Target, a Fur family transcriptional regulator from Actinomycetes: MTRQRAAVRQALADCPGFVSAQELHALMGGAGVRVGLTTVYRALQDLERAGAADVVRDDVGERLYRHRPGAGHRHYLICRHCRRNQLLDADVVERWVADVVRSTGFADVEHTLELTGICGGCRSDVDAGGSGAPPPL
Starting binder, a nanobody (VHH) of 118 residues: QVQLVEYGGGSVQAGGYLRLSCVASGSTPLIFAMGWYRQAPGKERELVASILRSGLSFYADSVKGRFTISRDNAKNTVYLQMNSLKPEDTAVYYCAALPLGRVDRQYWGQGTQVTVSS

Computed backbone of the complex, before any changes:
């Protein structure tokens, strides 16, 4: 793993929510980490293939990534506005999936489930755009 | 909305040290990174150091080995230990926070003056 790709992996691990490749690239640049956008795309692809990142799509189809620190499937509730997320206790979903497998006899069944909505903070403060930007970076 | 307040600026002689702190308060969006910038008279603002949630840190070449950034997540505080200070370190130092989110912008403190005399 190259130094640049390791930097992308660590930056994703430090993200507190889901991000697109372009957003991660911009965040890394803002933090002083100089990595090309193509390197960010490739590193995120590699993490997804290795099962080290969870991937969801937003309402326009853009891929959003989040670091996955361990094995096991995770289900998230994600704010469409601020990307704040919460890991769900999905035992009921996993039980239902297991019942479907038993009743149909299918093998190697996979499932995806993510919930999206607007968090409480964003509902009460939906127009909290950027503060005045006195100095640029 | 995040409010950033800097502490610890002042005047020292060359070879001296200072420790800056930045306390974040208020309504907190998700923060990716915090850091310190500086601007000397007649120069552009430059990134001095940044730190991620894990403690991974990055430094400008001009301060590497002399400055150390650290954070205390429980206190929402970021520190900049500045050792072996030089007159060229004289500047206004700004704390900054880089939030996660498509519409969010970088947040800035009001700045604190650091003056290093020969």

Where does the nanobody sit on the target? The site combines helical residues, among them Gln10, Ala11, Asp14, Leu27, Gly30 and Ala31, with the loop from Cys15 to Val19, nearby Val33, and Arg84 on a strand. It is therefore mixed: nonpolar patches lie beside acidic Asp14 and basic Arg84. In the starting design, the binder's CDR1 reaches Ala11, Cys15, Pro16, Leu27 and Arg84. CDR2 covers Gln10, Asp14, Pro16, Ala31 and Val33, and CDR3 meets Leu27, Gly30 and the Pro16 to Val19 loop. Framework residues Arg45 and Trp108 touch the target's tail at Pro135 and Leu137, and the side chain of framework Tyr37 hydrogen-bonds to the backbone of Gly30. Numbers count along each chain as shown, not by an antibody numbering scheme.

How far can these answers be trusted? Every structure and every outcome here is computed, and nothing has been measured. Each variant is compared with the current lead, which at first is the starting design.

What does the substitution F58E do, swapping an aromatic ring in the binder's CDR2 for an acid?
Prediction: F58E is expected to hurt, so the starting design remains the current lead. Phe58 rests against the target's Val33. The model gives no reliable placement for Glu58, so its new contacts are unknown. A charged side chain may be a poorer neighbor for valine than an aromatic one, at least in this context.

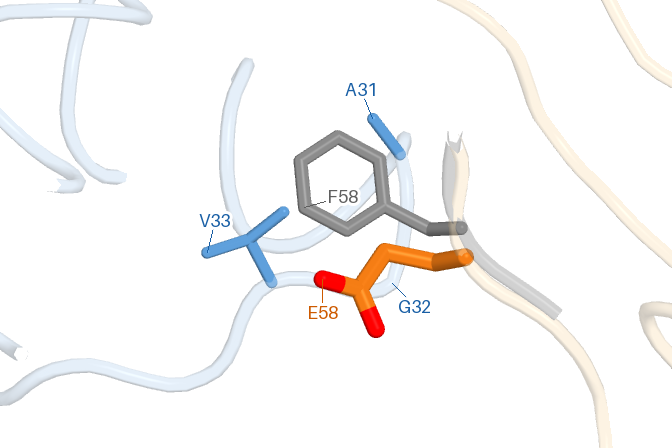
F58E in close-up, with the old side chain gray, the new one orange, and the target's Ala31, Gly32 and Val33 blue. Here and below, any dashes link polar atoms that lie close in one sampled model; the text goes by what most predictions agree on, which may be fewer bonds.

What follows from F32I/P99M, which changes a CDR1 phenylalanine to isoleucine and a CDR3 proline to methionine?
Prediction: the modelled interaction gets weaker, and the lead is unchanged. Phe32 lies against Ala11, Cys15 and Leu27 of the target, while Pro99 makes only slight contact with Leu27. Neither replacement is positioned with confidence. Isoleucine lacks the aromatic ring, which may matter at position 32, but the pair was tried together and the loss cannot be assigned to either one.

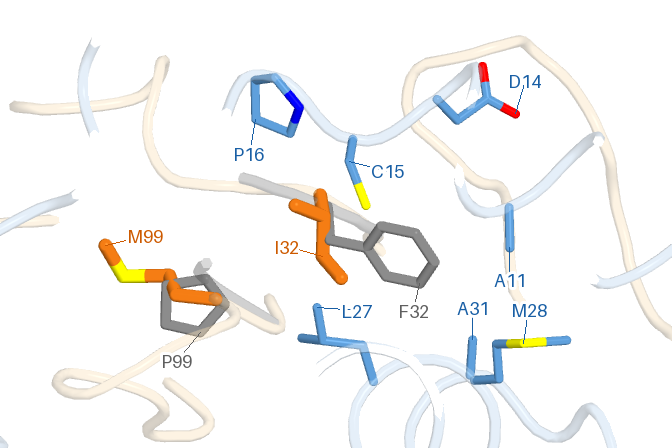
F32I and P99M, laid onto the earlier design's pose, near the target's Ala11, Cys15 and Leu27.

How does the binder respond to S50F/R102P, with a bulky ring entering CDR2 and a proline replacing a CDR3 arginine?
Prediction: this variant is inferior by the score, and the starting design still leads. The side chain of Ser50 hydrogen-bonds to the backbone of the target's Ala31 and also touches that residue. Arg102 has no steady contact with the target. The new residues have no dependable pose. Phenylalanine is larger and cannot form serine's side-chain hydrogen bond, a plausible cost, although R102P may contribute too.

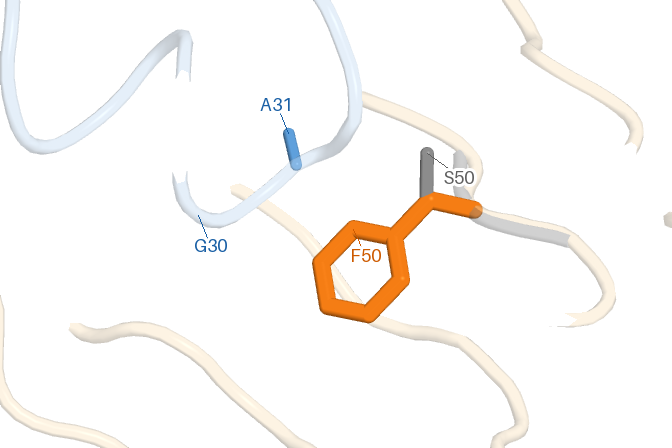
S50F, laid onto the earlier design's pose, beside the target's Gly30 and Ala31.

Does it matter if Leu30 in CDR1 is shortened by one carbon, in the single substitution L30V?
Prediction: predicted affinity is lower, and the lead stays as it was. Leu30 contacts Pro16 and Arg84 on the target, whereas the model leaves Val30's contacts uncertain. Because this substitution stands alone, the loss belongs to it. The smaller side chain may simply cover less of the surface.

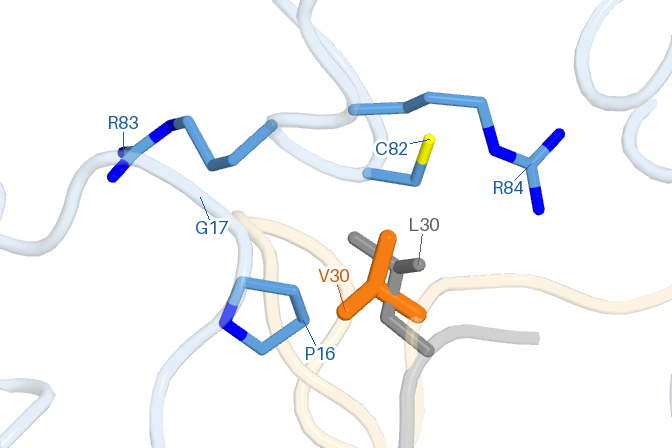
L30V in close-up, with the target's Pro16, Cys82 and Arg84 among the residues drawn.

What if two nonpolar residues change at once, in F32K/L52A, one in CDR1 and one in CDR2?
Prediction: the modelled interface deteriorates, and neither substitution is kept. Phe32 starts out against Ala11, Cys15 and Leu27, and Leu52 against Asp14. No trustworthy position emerges for Lys32 or Ala52. The variant swaps a ring for a charge and also trims a leucine, so lost nonpolar surface is a reasonable inference. How much each change costs remains unknown.

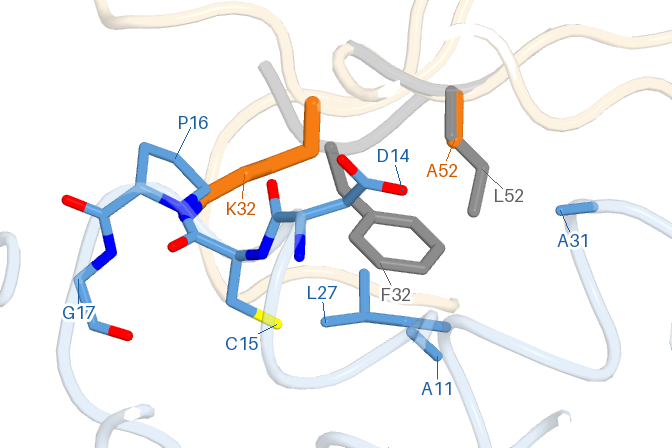
F32K and L52A, laid onto the earlier design's pose, near the target's Ala11, Asp14, Cys15 and Leu27.

What becomes of CDR3 under D104P/Q106F, which removes an acid and an amide and brings in a proline and a phenylalanine?
Prediction: this variant is expected to help. It becomes the current lead, and Pro104 and Phe106 are carried forward. Asp104 had no steady contact with the target, and Gln106 only grazed Leu137. Now Pro104 sits against Ala26 and Leu27, and Phe106 against Gly30. Phe32 also gains contact with Asp14, while Trp108 gives up Pro135. The added nonpolar contact may account for the gain, though the two substitutions are not separated.

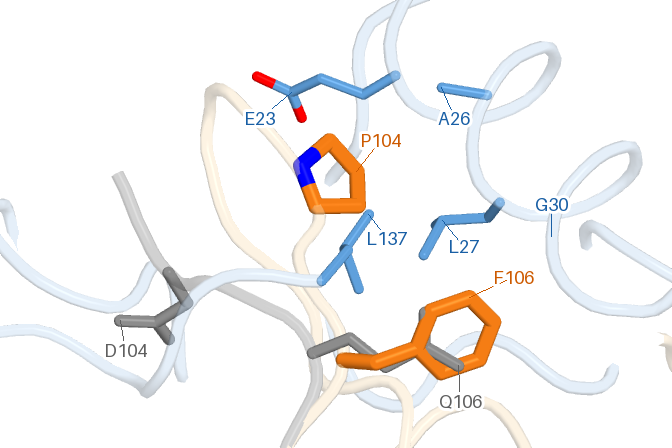
D104P and Q106F, with the old binder laid onto the new pose, near the target's Ala26, Leu27 and Gly30.

How much rests on the CDR3 leucine at position 98, if L98A cuts it back to alanine?
Prediction: predicted affinity is much lower, and the lead holds. Leu98 lies against the target's Leu27 and Gly30, and the model cannot settle where Ala98 goes. This is a single substitution, so the large loss is its own. Alanine is much smaller and probably leaves part of this nonpolar contact unfilled.

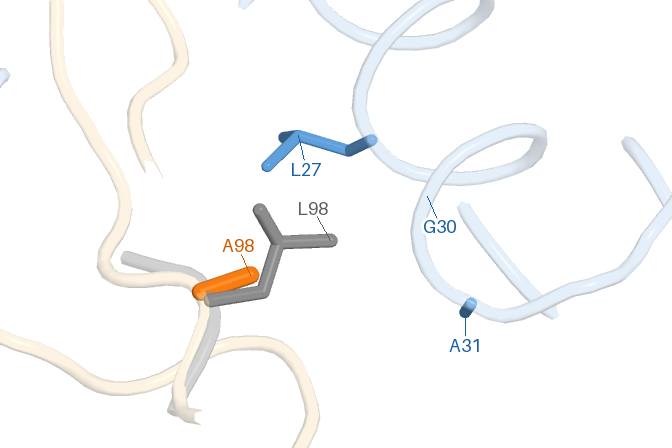
L98A in close-up, with the target's Leu27, Gly30 and Ala31.

What happens when glutamate is tried again at position 58 on the current lead, this time with a second CDR2 change, as R53K/F58E?
Prediction: the modelled interaction gets stronger. The variant becomes the current lead, carrying Lys53 and Glu58 along with Pro104 and Phe106. Arg53 had touched Pro16, while Lys53 makes only a faint contact with Asp14. Position 58 meets Val33 both before and after, and Ser54 gains a hydrogen bond to Gln10. F58E alone scored worse on the starting design. The contacts do not show whether the new partner, the altered CDR3 or something else makes the difference.

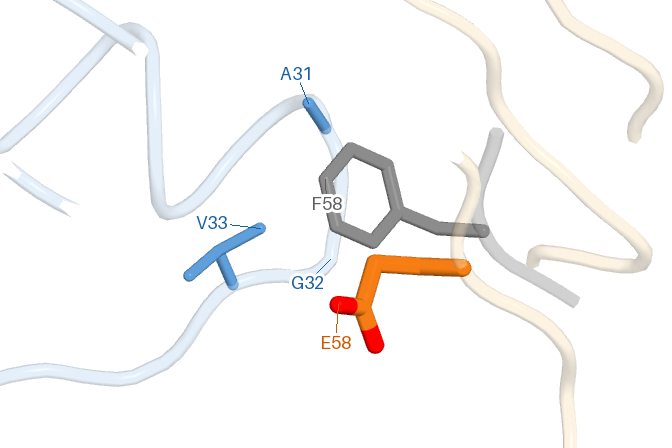
F58E in close-up, with the target's Ala31, Gly32 and Val33.

Can a larger aromatic ring serve at CDR1 position 32, in F32W/R102G, while CDR3 loses an arginine?
Prediction: this variant is far inferior by the score, so Phe32 and Arg102 stay. In the current lead, Phe32 touches Ala11, Cys15, Leu27 and Met28. Arg102 forms a salt bridge with the target's Asp58 but also lies near Arg83, which carries the same charge. Neither new residue has a clear pose. Tryptophan may be too big for the space, and glycine cannot form the salt bridge; the paired test does not say which matters more.

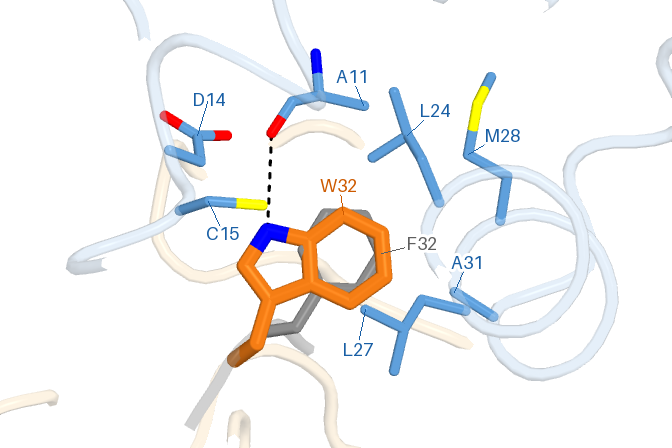
F32W in close-up, with the target's Ala11, Cys15, Leu27 and Met28 among the residues drawn.

What does an acid do in CDR1, where P29D replaces a proline?
Prediction: the modelled interface improves, and Asp29 joins the current lead. Pro29 had only a marginal contact with the target's Arg84, and Asp29 forms a salt bridge with it. Around it, Leu30 gains Cys82 but loses Pro16, and Leu100 gains Cys15. The substitution is made alone, so the gain is its own, and attraction between opposite charges is the likely reason.

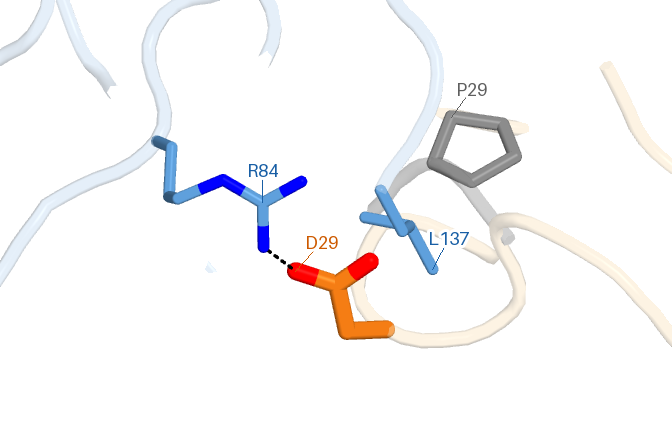
P29D, with the old binder laid onto the new pose, near the target's Arg84 and Leu137.

Does CDR3 gain from a ring at position 100, in L100F/R105K?
Prediction: predicted affinity is about the same, and the lead is not replaced. Phe100 keeps Leu100's contacts with Cys15, Pro16, Gly17, Val19 and Leu27, and adds Arg83 and Arg84. Position 105 has no steady contact in either form. Elsewhere Leu52, Leu56 and Glu58 each pick up a contact, while Leu30 loses Cys82, Ser50 loses its packing on Ala31 and Pro104 loses Leu27. These gains and losses may roughly cancel.

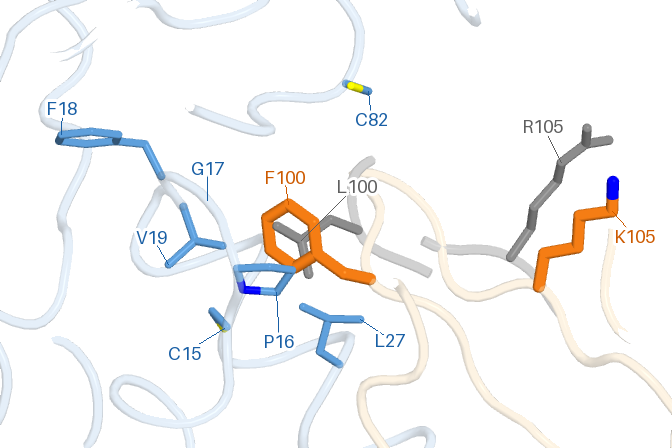
L100F and R105K in close-up, with the target's Cys15, Pro16, Gly17, Val19 and Leu27 among the residues drawn.

How does CDR2 fare with L52N/E58W, a polar residue at one position and a large ring at the other?
Prediction: the variant is expected to hurt badly, and Leu52 and Glu58 remain in the lead. Leu52 touches Asp14 and Glu58 touches Val33, but the replacements cannot be located with confidence. Asparagine is more polar than leucine and tryptophan much bulkier than glutamate, so either might disturb the fit. The result does not separate them.

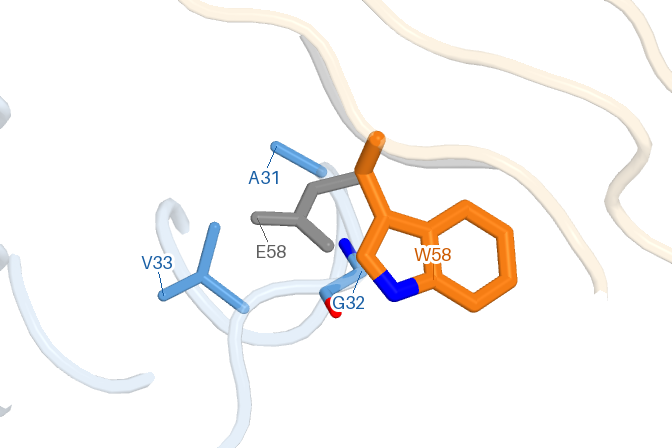
E58W, laid onto the earlier design's pose, near the target's Ala31, Gly32 and Val33.

Would a long, charged side chain work at CDR3 position 98, in L98R/Y107L?
Prediction: the modelled interaction gets much weaker, and the lead is unchanged. Arg98 still reaches Leu27 but no longer touches Gly30. Leu100 also loses Leu27, and Pro104 loses both Ala26 and Leu27. Tyr107 had no steady contact, and Leu107 has none either. A charged group is probably a poor match for this nonpolar patch, though Y107L may share in the loss.

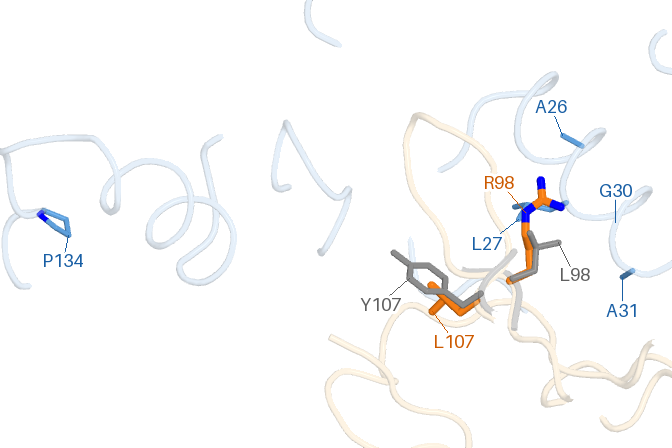
L98R and Y107L in close-up, with the target's Ala26, Leu27 and Gly30 among the residues drawn.

Is the lysine at CDR2 position 53 needed, or will proline do, as in K53P?
Prediction: the score hardly moves, so the lead keeps Lys53. Lys53 only brushes Asp14, while Pro53 makes fuller contact with it. Leu30, however, loses its contact with Cys82. One small gain against one small loss would fit a result this even.

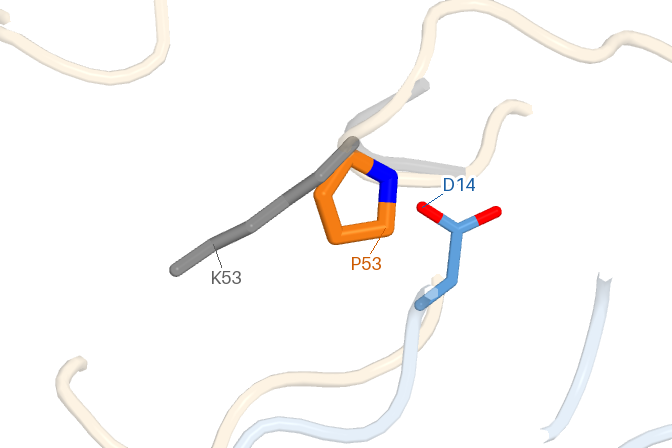
K53P in close-up, with the target's Asp14.

What is the effect of G26D/E58L, which adds an acid in CDR1 and puts a nonpolar leucine at position 58?
Prediction: predicted affinity is far lower, and neither substitution is adopted. Gly26 has no steady contact with the target, and Glu58 lies against Val33. Both new side chains are left without a dependable position. Leucine might be expected to suit valine, so the contacts alone do not explain the size of the drop, nor which substitution causes it.

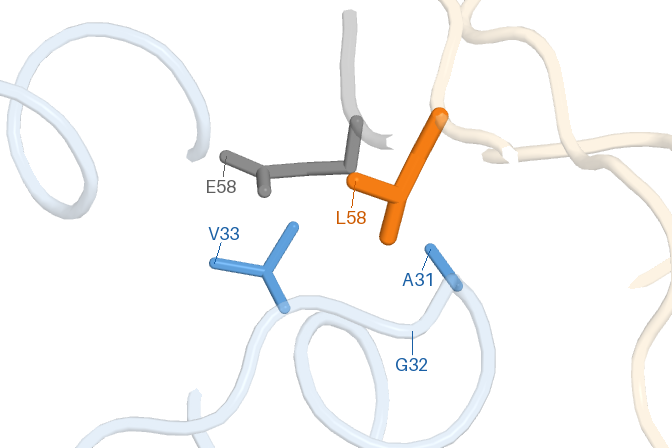
E58L in close-up, with the target's Ala31, Gly32 and Val33.

Can a small, branched residue stand in for the ring at position 32, in F32V/G101V?
Prediction: the modelled interface deteriorates sharply, and the lead stands. Phe32 now touches Ala11, Asp14, Cys15 and Leu27, while Gly101 in CDR3 has only a slight contact with Glu23. The pose of either valine is unclear. Valine is smaller than phenylalanine and has no ring, a likely cost at position 32, but G101V could also contribute.

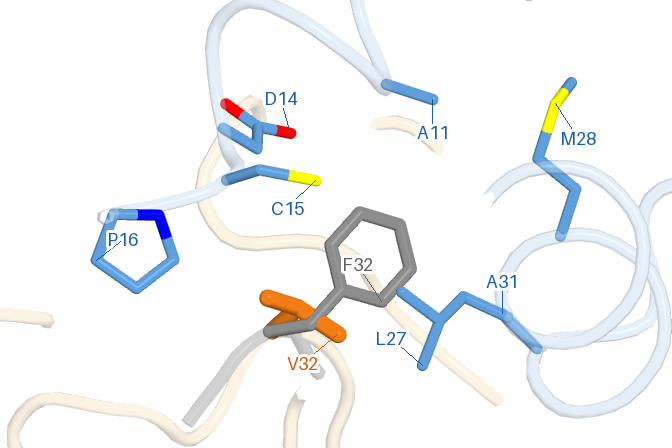
F32V in close-up, with the target's Ala11, Asp14, Cys15 and Leu27 among the residues drawn.

What if two CDR leucines are trimmed together, in L30V/L52A?
Prediction: this variant is inferior by a wide margin, and both leucines are retained. Leu30 contacts Cys82 and Arg84, and Leu52 contacts Asp14; the shorter replacements are not reliably placed. Less side-chain surface is a plausible cause. L30V alone was already unfavorable on the starting design, but the share due to L52A is not isolated.

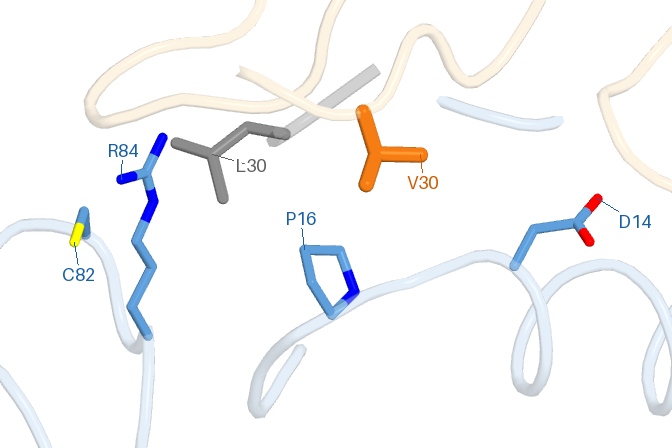
L30V in close-up, with the target's Asp14, Pro16, Cys82 and Arg84.

Does the shape of the side chain at position 52 matter, if L52I keeps the same atoms but branches them differently?
Prediction: L52I is expected to hurt severely, and the lead keeps Leu52. Ile52 still touches Asp14, Pro104 gains Glu23, and Leu56 loses Gln10. That modest reshuffling does not fully explain so large a drop. Since only the branching differs, side-chain shape may be important here.

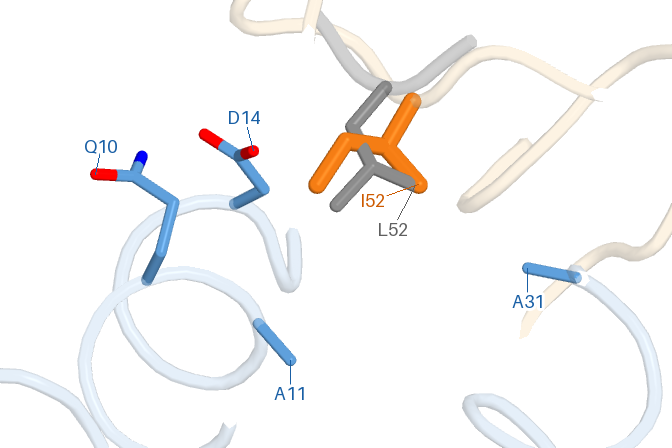
L52I in close-up, with the target's Gln10, Ala11, Asp14 and Ala31.

Which design leads at the end? It is the starting nanobody with P29D, R53K, F58E, D104P and Q106F, and its predicted binding is far better than that of the start. Its modelled interface carries moderate confidence.
Final binder: QVQLVEYGGGSVQAGGYLRLSCVASGSTDLIFAMGWYRQAPGKERELVASILKSGLSEYADSVKGRFTISRDNAKNTVYLQMNSLKPEDTAVYYCAALPLGRVPRFYWGQGTQVTVSS

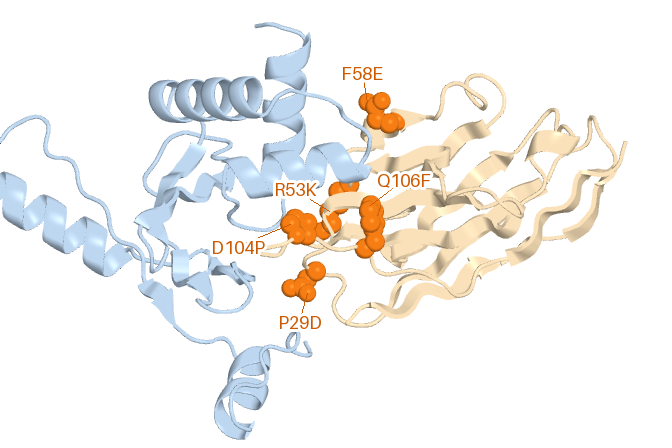
The whole final complex, with the target pale blue, the binder pale orange, and the side chains that differ from the start shown as orange spheres.

What does this target want from a binder? The predictions favor a nonpolar core from CDR1 and CDR3, set against Ala11, Cys15, Leu27 and Gly30. Leucine at position 98 is the best supported part: alanine alone is strongly unfavorable, and arginine also fails, though in a pair. Phenylalanine is favored at 32, where isoleucine, lysine, tryptophan and valine all score worse, each alongside another change. Leucine is favored at 30 over valine, and at 52 over isoleucine; alanine and asparagine at 52 were tried only in pairs. At position 100, leucine and phenylalanine look about equally good.

Charge and polarity pay at particular points. An acid at position 29 pairs with the target's Arg84, and this gain is isolated. A small serine at 50 suits the backbone of Ala31, with the caution that phenylalanine there was tested only with a second change. Ser54, which hydrogen-bonds to Gln10 and Asp14, and Tyr37, which bonds to the backbone of Gly30, were never varied, so their worth rests on contacts alone.

Other positions depend on context or tolerate change. Proline at 104 and phenylalanine at 106 are favored as a pair. Glutamate at 58 scores worse alone on the starting design but belongs to a better variant later, so it is best judged within the final sequence. Position 53 accepts lysine or proline about equally. The predictions advise against trimming or reshaping the core leucines, against replacing Phe32, and against assuming that a substitution will behave the same way in a different background.